Designing a minibinder for a Campylobacter tRNA ligase domain

The target is a His/Gly/Thr/Pro-type tRNA ligase C-terminal domain-containing protein from an uncultured Campylobacter species, and the sequence used may be just one domain of it.

Target sequence: AIESSHDERGCVWPRELAPFELEIIISNHKDAAAVEFAEKLYEQCRERGIRVLLDDRAERFGVKMNDFELMGFPYAVLAGKALAEGSVEFITRAGLKRQSVSADEILKFIEKKLAEKN

The site includes a largely nonpolar loop stretch (W13 to F20), a strand and polar loop (V52 to E59), and a helix bearing D67, L70 and M71. The binder, a 79-residue miniprotein, meets it mainly through its second and third helices.

Starting binder: GEEEEEEEDEELLEEELKDPRRRRYYEQLEERLPRLAELARKYPRRMRRIYRRAYRRMKKSLSPIARVFYRRAYRRLFQ

Backbone model:
Amino acid sequence: AIESSHDERGCVWPRELAPFELEIIISNHKDAAAVEFAEKLYEQCRERGIRVLLDDRAERFGVKMNDFELMGFPYAVLAGKALAEGSVEFITRAGLKRQSVSADEILKFIEKKLAEKN
Amino acid sequence: GEEEEEEEDEELLEEELKDPRRRRYYEQLEERLPRLAELARKYPRRMRRIYRRAYRRMKKSLSPIARVFYRRAYRRLFQ
Repeated sequence: AIESSHDERGCVWPRELAPFELEIIISNHKDAAAVEFAEKLYEQCRERGIRVLLDDRAERFGVKMNDFELMGFPYAVLAGKALAEGSVEFITRAGLKRQSVSADEILKFIEKKLAEKN
Repeated sequence: GEEEEEEEDEELLEEELKDPRRRRYYEQLEERLPRLAELARKYPRRMRRIYRRAYRRMKKSLSPIARVFYRRAYRRLFQ
């Protein structure tokens, strides 16, 4: 099959070859609620055998997003300001599609995405 | 040139890894190198194409941590 392994923003890993299936990005490392949420989700994902990367660096959000986009892992969850309203962003790297998802439902949403065939 | 950029990157990495959060991020990336090596042996042309094309286009845009990881990964997997 002919499959693109990159786009104008960088590498786009086929999921079976990617070192991580999912990246969890904390937009502001000083936001204790986002940190707590992201760490819990990270552990939940690891417990389920999901290949997950946690980006909790003390870095500007743009740097973390840029690294994600260029490294090209299939999916990301952004833990940011929307958590105050009970939601997170789920990002599909191919096409950089963003979807708002309830924080209470994000784990089920991740599992559904990872069960899909591409 | 390229050697000077690599030396500068290595120095920056040393400084960045003093922060526990940055160290934890980098360690997660390093943990995946053995699996990537397996995939590179099984699919050498495909993996080399992915890495080489993406890295060449974007190496100056990556953060120091990500750039050093890509460089070390490429060397380990294909050189």

Nothing here is measured experimentally: all structures and binding effects are computational predictions. Each step makes substitutions in the current lead, the best binder so far, and is judged against it.

What does R32E+S61H do to the starting design? Binder R32, in helix 2, lies against target P19, F20 and R51 and hydrogen-bonds to the P19 backbone. The backbone of binder S61, in helix 3, bonds to target N66.

Prediction: The design is more likely to bind, by the model, and becomes the current lead. E32 stays against P19 and F20, H61 keeps the backbone bond, and binder R35 gains a bond to the target A18 backbone. Removing a positive charge beside target R51 may help, though neither substitution is tested alone.

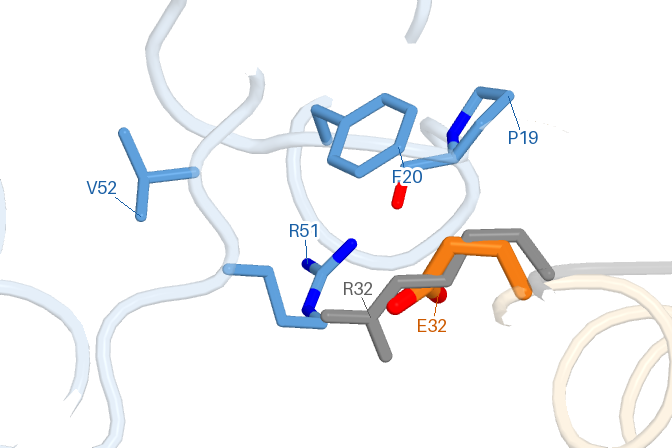
R32E near target P19, F20 and R51, with the old side chain gray, the new one orange and target residues blue. These views use one predicted model apiece and draw its polar contacts as dashes; a bond that most other predictions lack is treated as absent in the text.

How does L29M+R35N+Y43H+A66G fare? Binder L29 touches target F20 and L53, R35 bonds to the backbone of target E16 and A18, loop residue Y43 touches target L17, and A66 in helix 4 touches target M71.

Prediction: It is inferior by the score. M29 trades L53 for M71 and H43 keeps L17, but N35 loses the backbone bonds and G66 scarcely reaches M71. Glycine may cost both packing and helix stability.

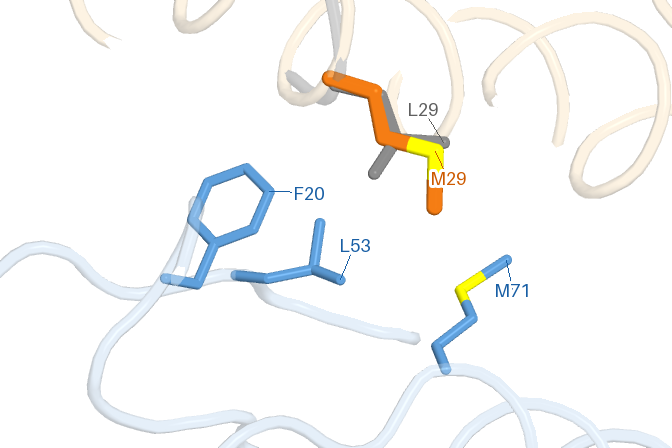
L29M beside target F20, L53 and M71.

What about R22W+Y25F, both in helix 2? Binder R22 touches target R57, bonds to the A58 backbone and forms a salt bridge with E59. Binder Y25 rests on target L53, D55 and R57.

Prediction: Binding is less likely, by the model. W22 touches R57 and E59 without the polar links, while F25 keeps the same neighbors. Greasier side chains may suit this charged patch poorly.

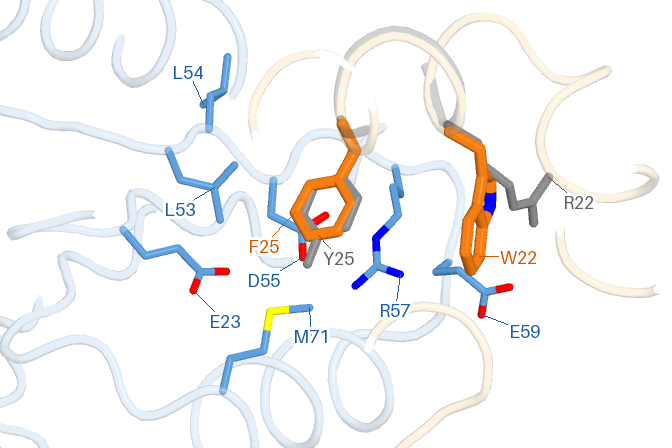
R22W and Y25F with target L53, D55, R57 and E59.

What follows from E16Q+Q28Y+L36N+Y70F? Binder E16 sits near the like-charged target E59, and Q28 hydrogen-bonds to target Y42 and the L54 backbone. Binder L36 touches target P19, and Y70 bonds to the target M71 backbone.

Prediction: The result is far inferior by the score. Q16 removes the repulsion and N36 still touches P19, but Y28 and F70 lose their hydrogen bonds. Position 28 is a plausible culprit, since a bulky ring cannot mimic an amide that both donates and accepts bonds.

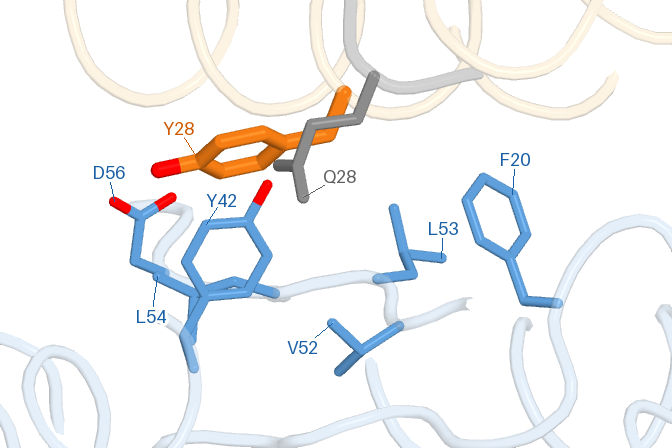
Q28Y next to target Y42, L53 and L54.

What is the effect of R21Q+R35H+I50V+I65A? Binder R21 lies on target D56 and R57, R35 bonds to the target loop backbone, and I50 covers target W13 and P14. Binder I65 has no lasting target contact.

Prediction: By the model, this variant is less likely to bind. Q21 bonds to the D56 backbone, but H35 loses its backbone bonds and V50 no longer reaches P14. Thinner coverage of the nonpolar loop may contribute.

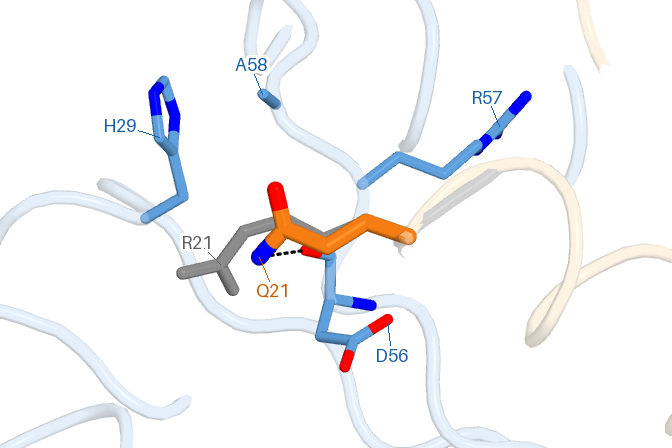
R21Q near target D56 and R57.

How does the design respond to R21W+E32L? Binder R21 touches target D56 and R57, and E32 touches target P19 and F20.

Prediction: It is much less likely to bind, by the model. W21 keeps only D56. L32 retains both neighbors, but nearby binder R35 loses its backbone bonds. The glutamate may help position that arginine, or suit the positive charge of target R51.

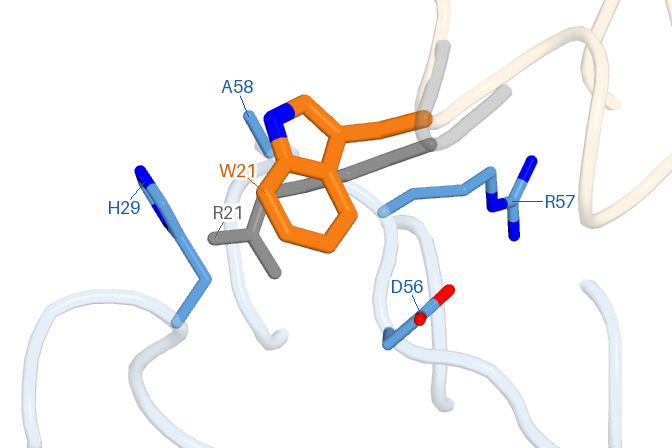
R21W near target D56 and R57.

What happens with R24K+M47G? Binder R24 forms a salt bridge with target D56, and M47 in helix 3 rests on target L17.

Prediction: The pair is inferior by the score. K24 preserves the bridge, whereas G47 loses touch with the target. Glycine is the likelier cause, as it uncovers L17 and tends to loosen a helix.

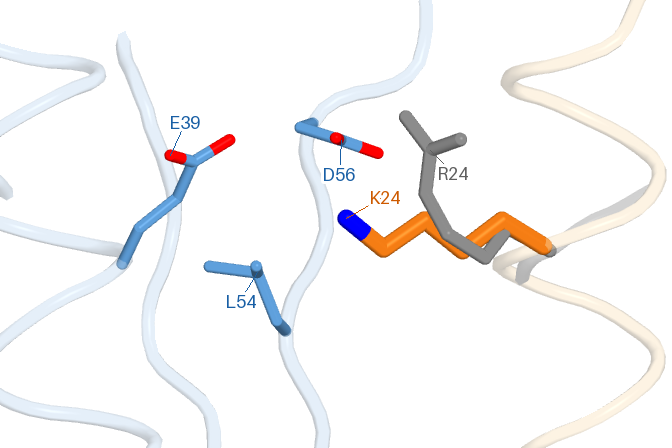
R24K with target E39, L54 and D56.

Where does L29M+Y55R+L62G+A66L lead? Binder L29 touches target F20 and L53, loop residue L62 touches target L70, and A66 touches target M71. Binder Y55 makes no regular target contact.

Prediction: This design is superior by the score and becomes the current lead. M29 and G62 only graze the target, and R55 stays clear. L66, however, reaches both D67 and M71, while binder M58 gains M71 and H61 gains L70. Fuller packing against this target helix may explain the gain, though no substitution is isolated.

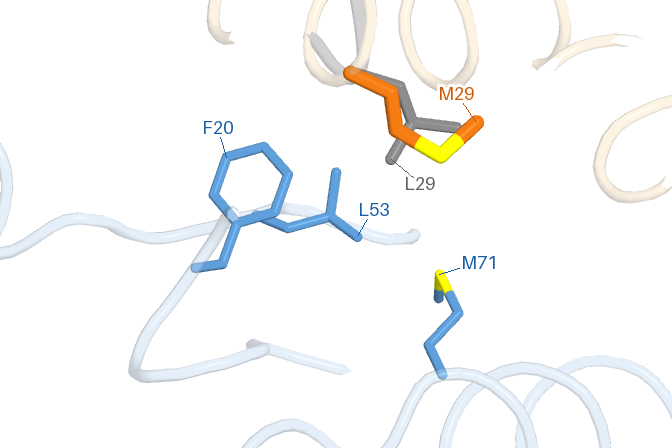
L29M with target F20, L53 and M71.

Does D19Y+R22Q matter? Binder loop residue D19 brushes target A58, and R22 bonds to the A58 backbone and pairs with target E59.

Prediction: The design is about as likely to bind, by the model, so the lead stays. Y19 is out of contact and Q22 touches only target R57. The salt bridge seems dispensable, so its loss alone probably does not explain the R22W+Y25F result.

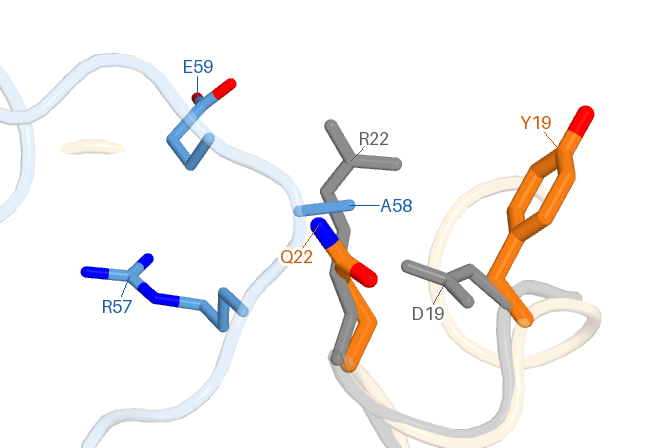
D19Y and R22Q near target R57, A58 and E59.

What comes of Y51R+Y70W? Binder Y51 bonds to the target L17 backbone, and Y70 lies on target M71.

Prediction: By the score, it is inferior. W70 adds contact with target W13, but R51 loses its hold on the target. A charged side chain may be a poor replacement for a ring beside this nonpolar loop.

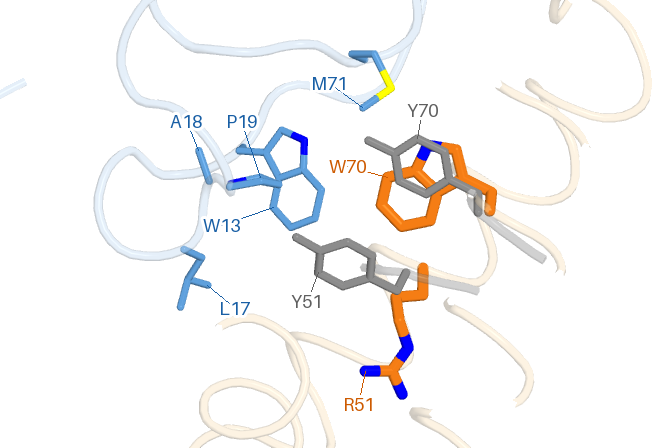
Y51R and Y70W with target W13, L17 and M71.

What does L36Q do by itself? Binder L36, in helix 2, rests on target P19.

Prediction: The model makes this design more likely to bind, and it becomes the current lead. Q36 keeps P19 and adds a hydrogen bond to the target L17 backbone. Elsewhere, binder R24 gains a salt bridge with target E39, and binder R57 bonds to the target D7 backbone. Glutamine probably works by combining packing with reach, since the shorter asparagine tried earlier makes no such bond to L17.

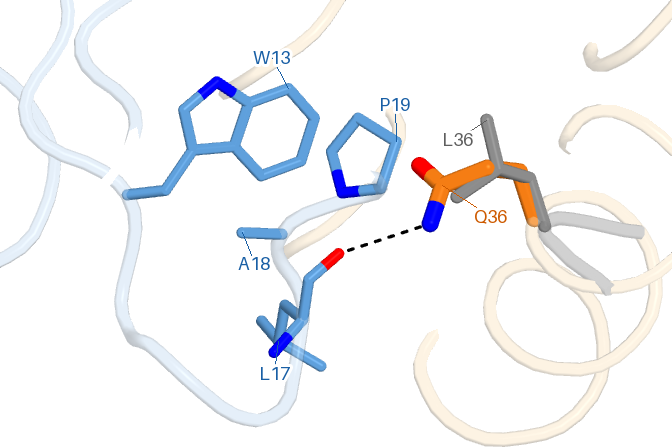
L36Q beside target L17, A18 and P19.

And L66I? Binder L66 sits against target D67 and M71.

Prediction: The score is essentially unchanged, and leucine stays. I66 keeps both contacts and adds L70, suggesting that either branched nonpolar side chain fills this space adequately.

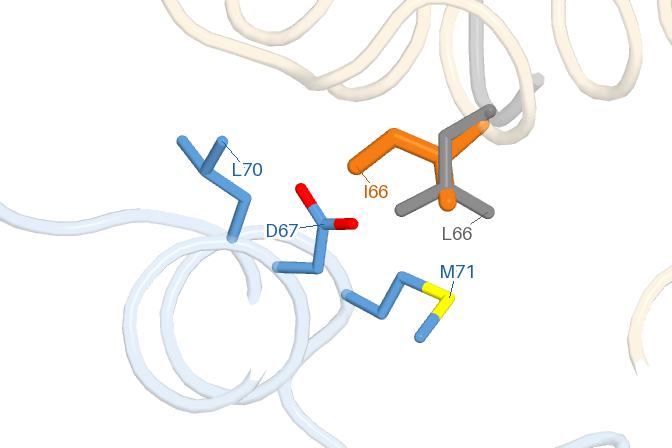
L66I against target D67, L70 and M71.

How about E32D+Y43V+Y51R+H61F? Binder E32 touches target F20, Y43 touches target L17, and Y51 now touches target W13. Binder H61 meets target N66 and L70.

Prediction: Binding is far less likely, by the model. R51 and F61 keep their contacts, but D32 barely reaches F20, V43 leaves L17, and binder Q36 loses its backbone bond. The shorter side chains probably loosen the grip on the target loop.

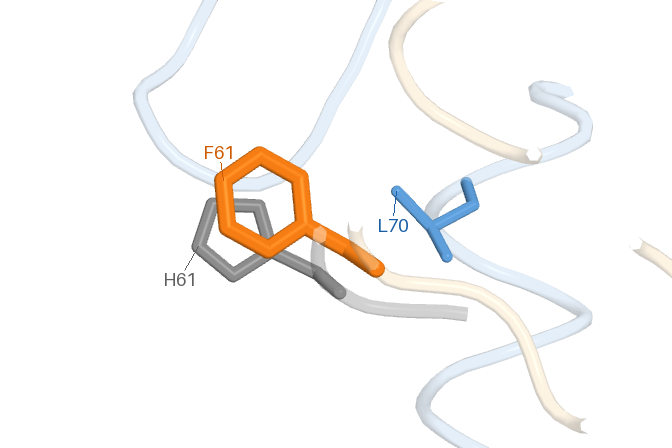
H61F next to target L70.

What does the charge reversal R57E bring? Binder R57, in helix 3, hydrogen-bonds to target H6 and the backbone of D7 and G10.

Prediction: The design is on a par by the score, and the lead is unchanged. E57 merely touches G10. The lost bonds apparently add little, perhaps because water can satisfy this edge of the site equally well.

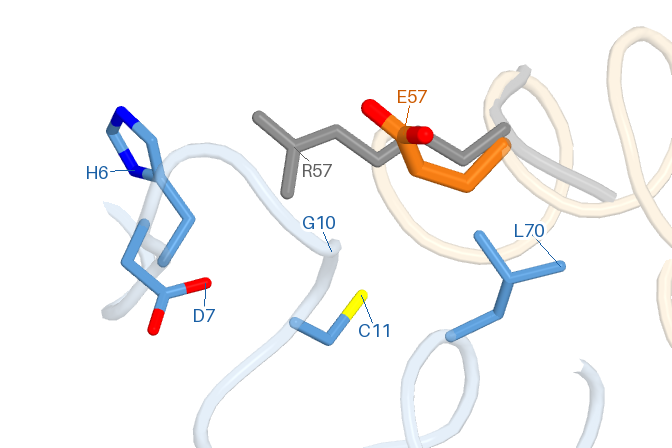
R57E with target H6, D7 and G10.

What results from R21T+R35F+A54T+Y70F? Binder R21 bonds to the target D56 backbone, and R35 to the backbone of target E16 and A18. Binder A54 grazes target C11, and Y70 touches target M71.

Prediction: The likelihood of binding holds roughly steady, by the model, and nothing is carried forward. T21 bonds to the target A58 backbone instead, F35 and T54 make only faint contact, and F70 keeps M71. Binder M29 settles onto target L53 and M71, which may offset the losses. Neither R35's bonds nor Y70's hydroxyl looks essential here.

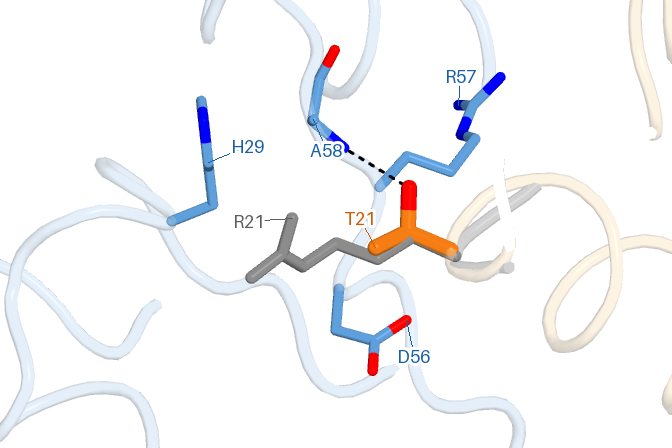
R21T near target D56, R57 and A58.

Does I65V make a difference? Binder I65, in helix 4, only brushes target R57.

Prediction: The score hardly moves, so isoleucine stays. V65 is just as marginal to the interface, which probably explains the tolerance.

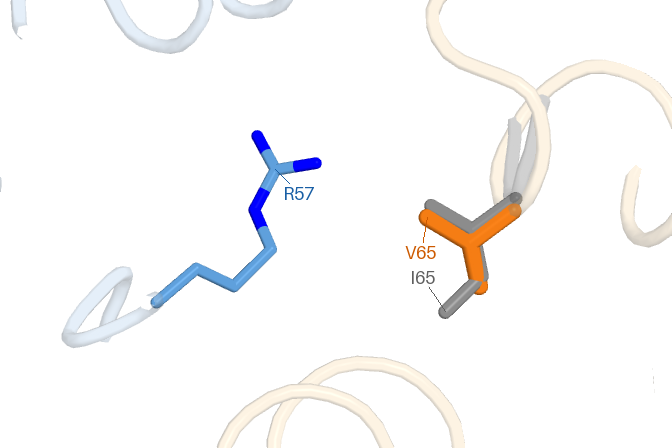
I65V near target R57.

What of R21Y+G62H? Binder R21 touches target D56 and R57, and G62 skims target D67 and L70.

Prediction: The variant is about level by the score and is not kept. Y21 touches only D56, H62 is out of contact, and binder H61 trades target N66 and L70 for a bond to D67. Since position 21 accepts a ring here, E32L looks the likelier problem in R21W+E32L.

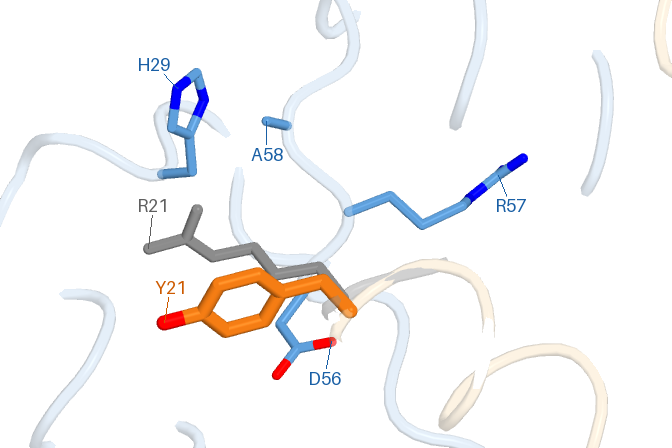
R21Y near target D56 and R57.

How does Q28W+M29I+Q36L+R57Y turn out? Binder Q28 bonds to target Y42 and the L54 backbone, and M29 grazes target F20, L53 and M71. Binder Q36 bonds to the target L17 backbone, and binder R57 to the target loop around H6.

Prediction: By the score, it is far inferior. I29 touches L53 and Y57 keeps a bond to D7, but W28 and L36 pack without hydrogen bonding. Undoing L36Q probably costs something, and a ring at position 28 again accompanies a large drop.

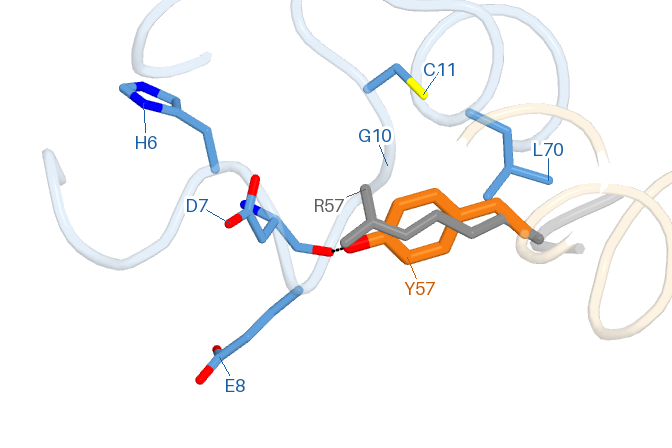
R57Y with target H6, D7 and G10.

The best design overall carries L29M+R32E+L36Q+Y55R+S61H+L62G+A66L. It is far more likely to bind than the start, by the model, and its interface is predicted with confidence.

Final binder: GEEEEEEEDEELLEEELKDPRRRRYYEQMEEELPRQAELARKYPRRMRRIYRRARRRMKKHGSPILRVFYRRAYRRLFQ

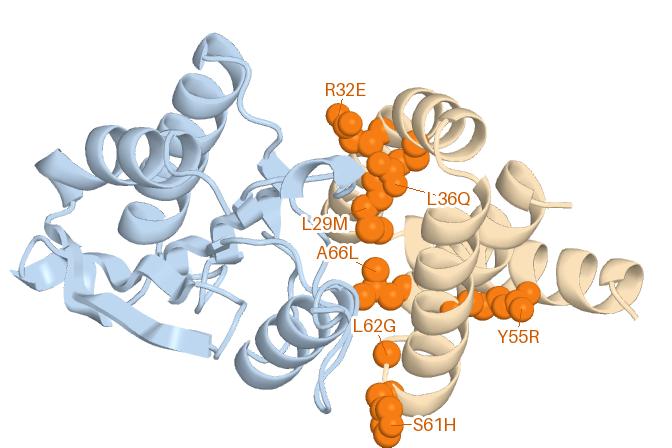
The whole final complex, with the target pale blue, the binder pale orange and side chains that differ from the start as orange spheres.

The predictions favor a binder that combines nonpolar coverage with a few well-placed polar side chains. The clearest case is glutamine at binder position 36, which touches target P19 and bonds to the L17 backbone. Evidence from combined substitutions also favors glutamine at 28, bonding to target Y42 and L54, and glutamate at 32 beside target F20. Substantial nonpolar or aromatic side chains at binder 43, 47, 50 and 51 cover target W13 and L17, and leucine or isoleucine at 66 suits target M71. In the best design, binder R24, Y25 and S63 also hold the target's D56, L53 and D67 respectively.

Binder positions 19, 21, 22, 57 and 65 appear more forgiving, even where hydrogen bonds or salt bridges are lost. The predictions argue against rings at 28, leucine or aspartate at 32, glycine at 47 or 66, arginine at 51, and shortening the side chains that cover the target's nonpolar loop, although each of these is seen only alongside other substitutions.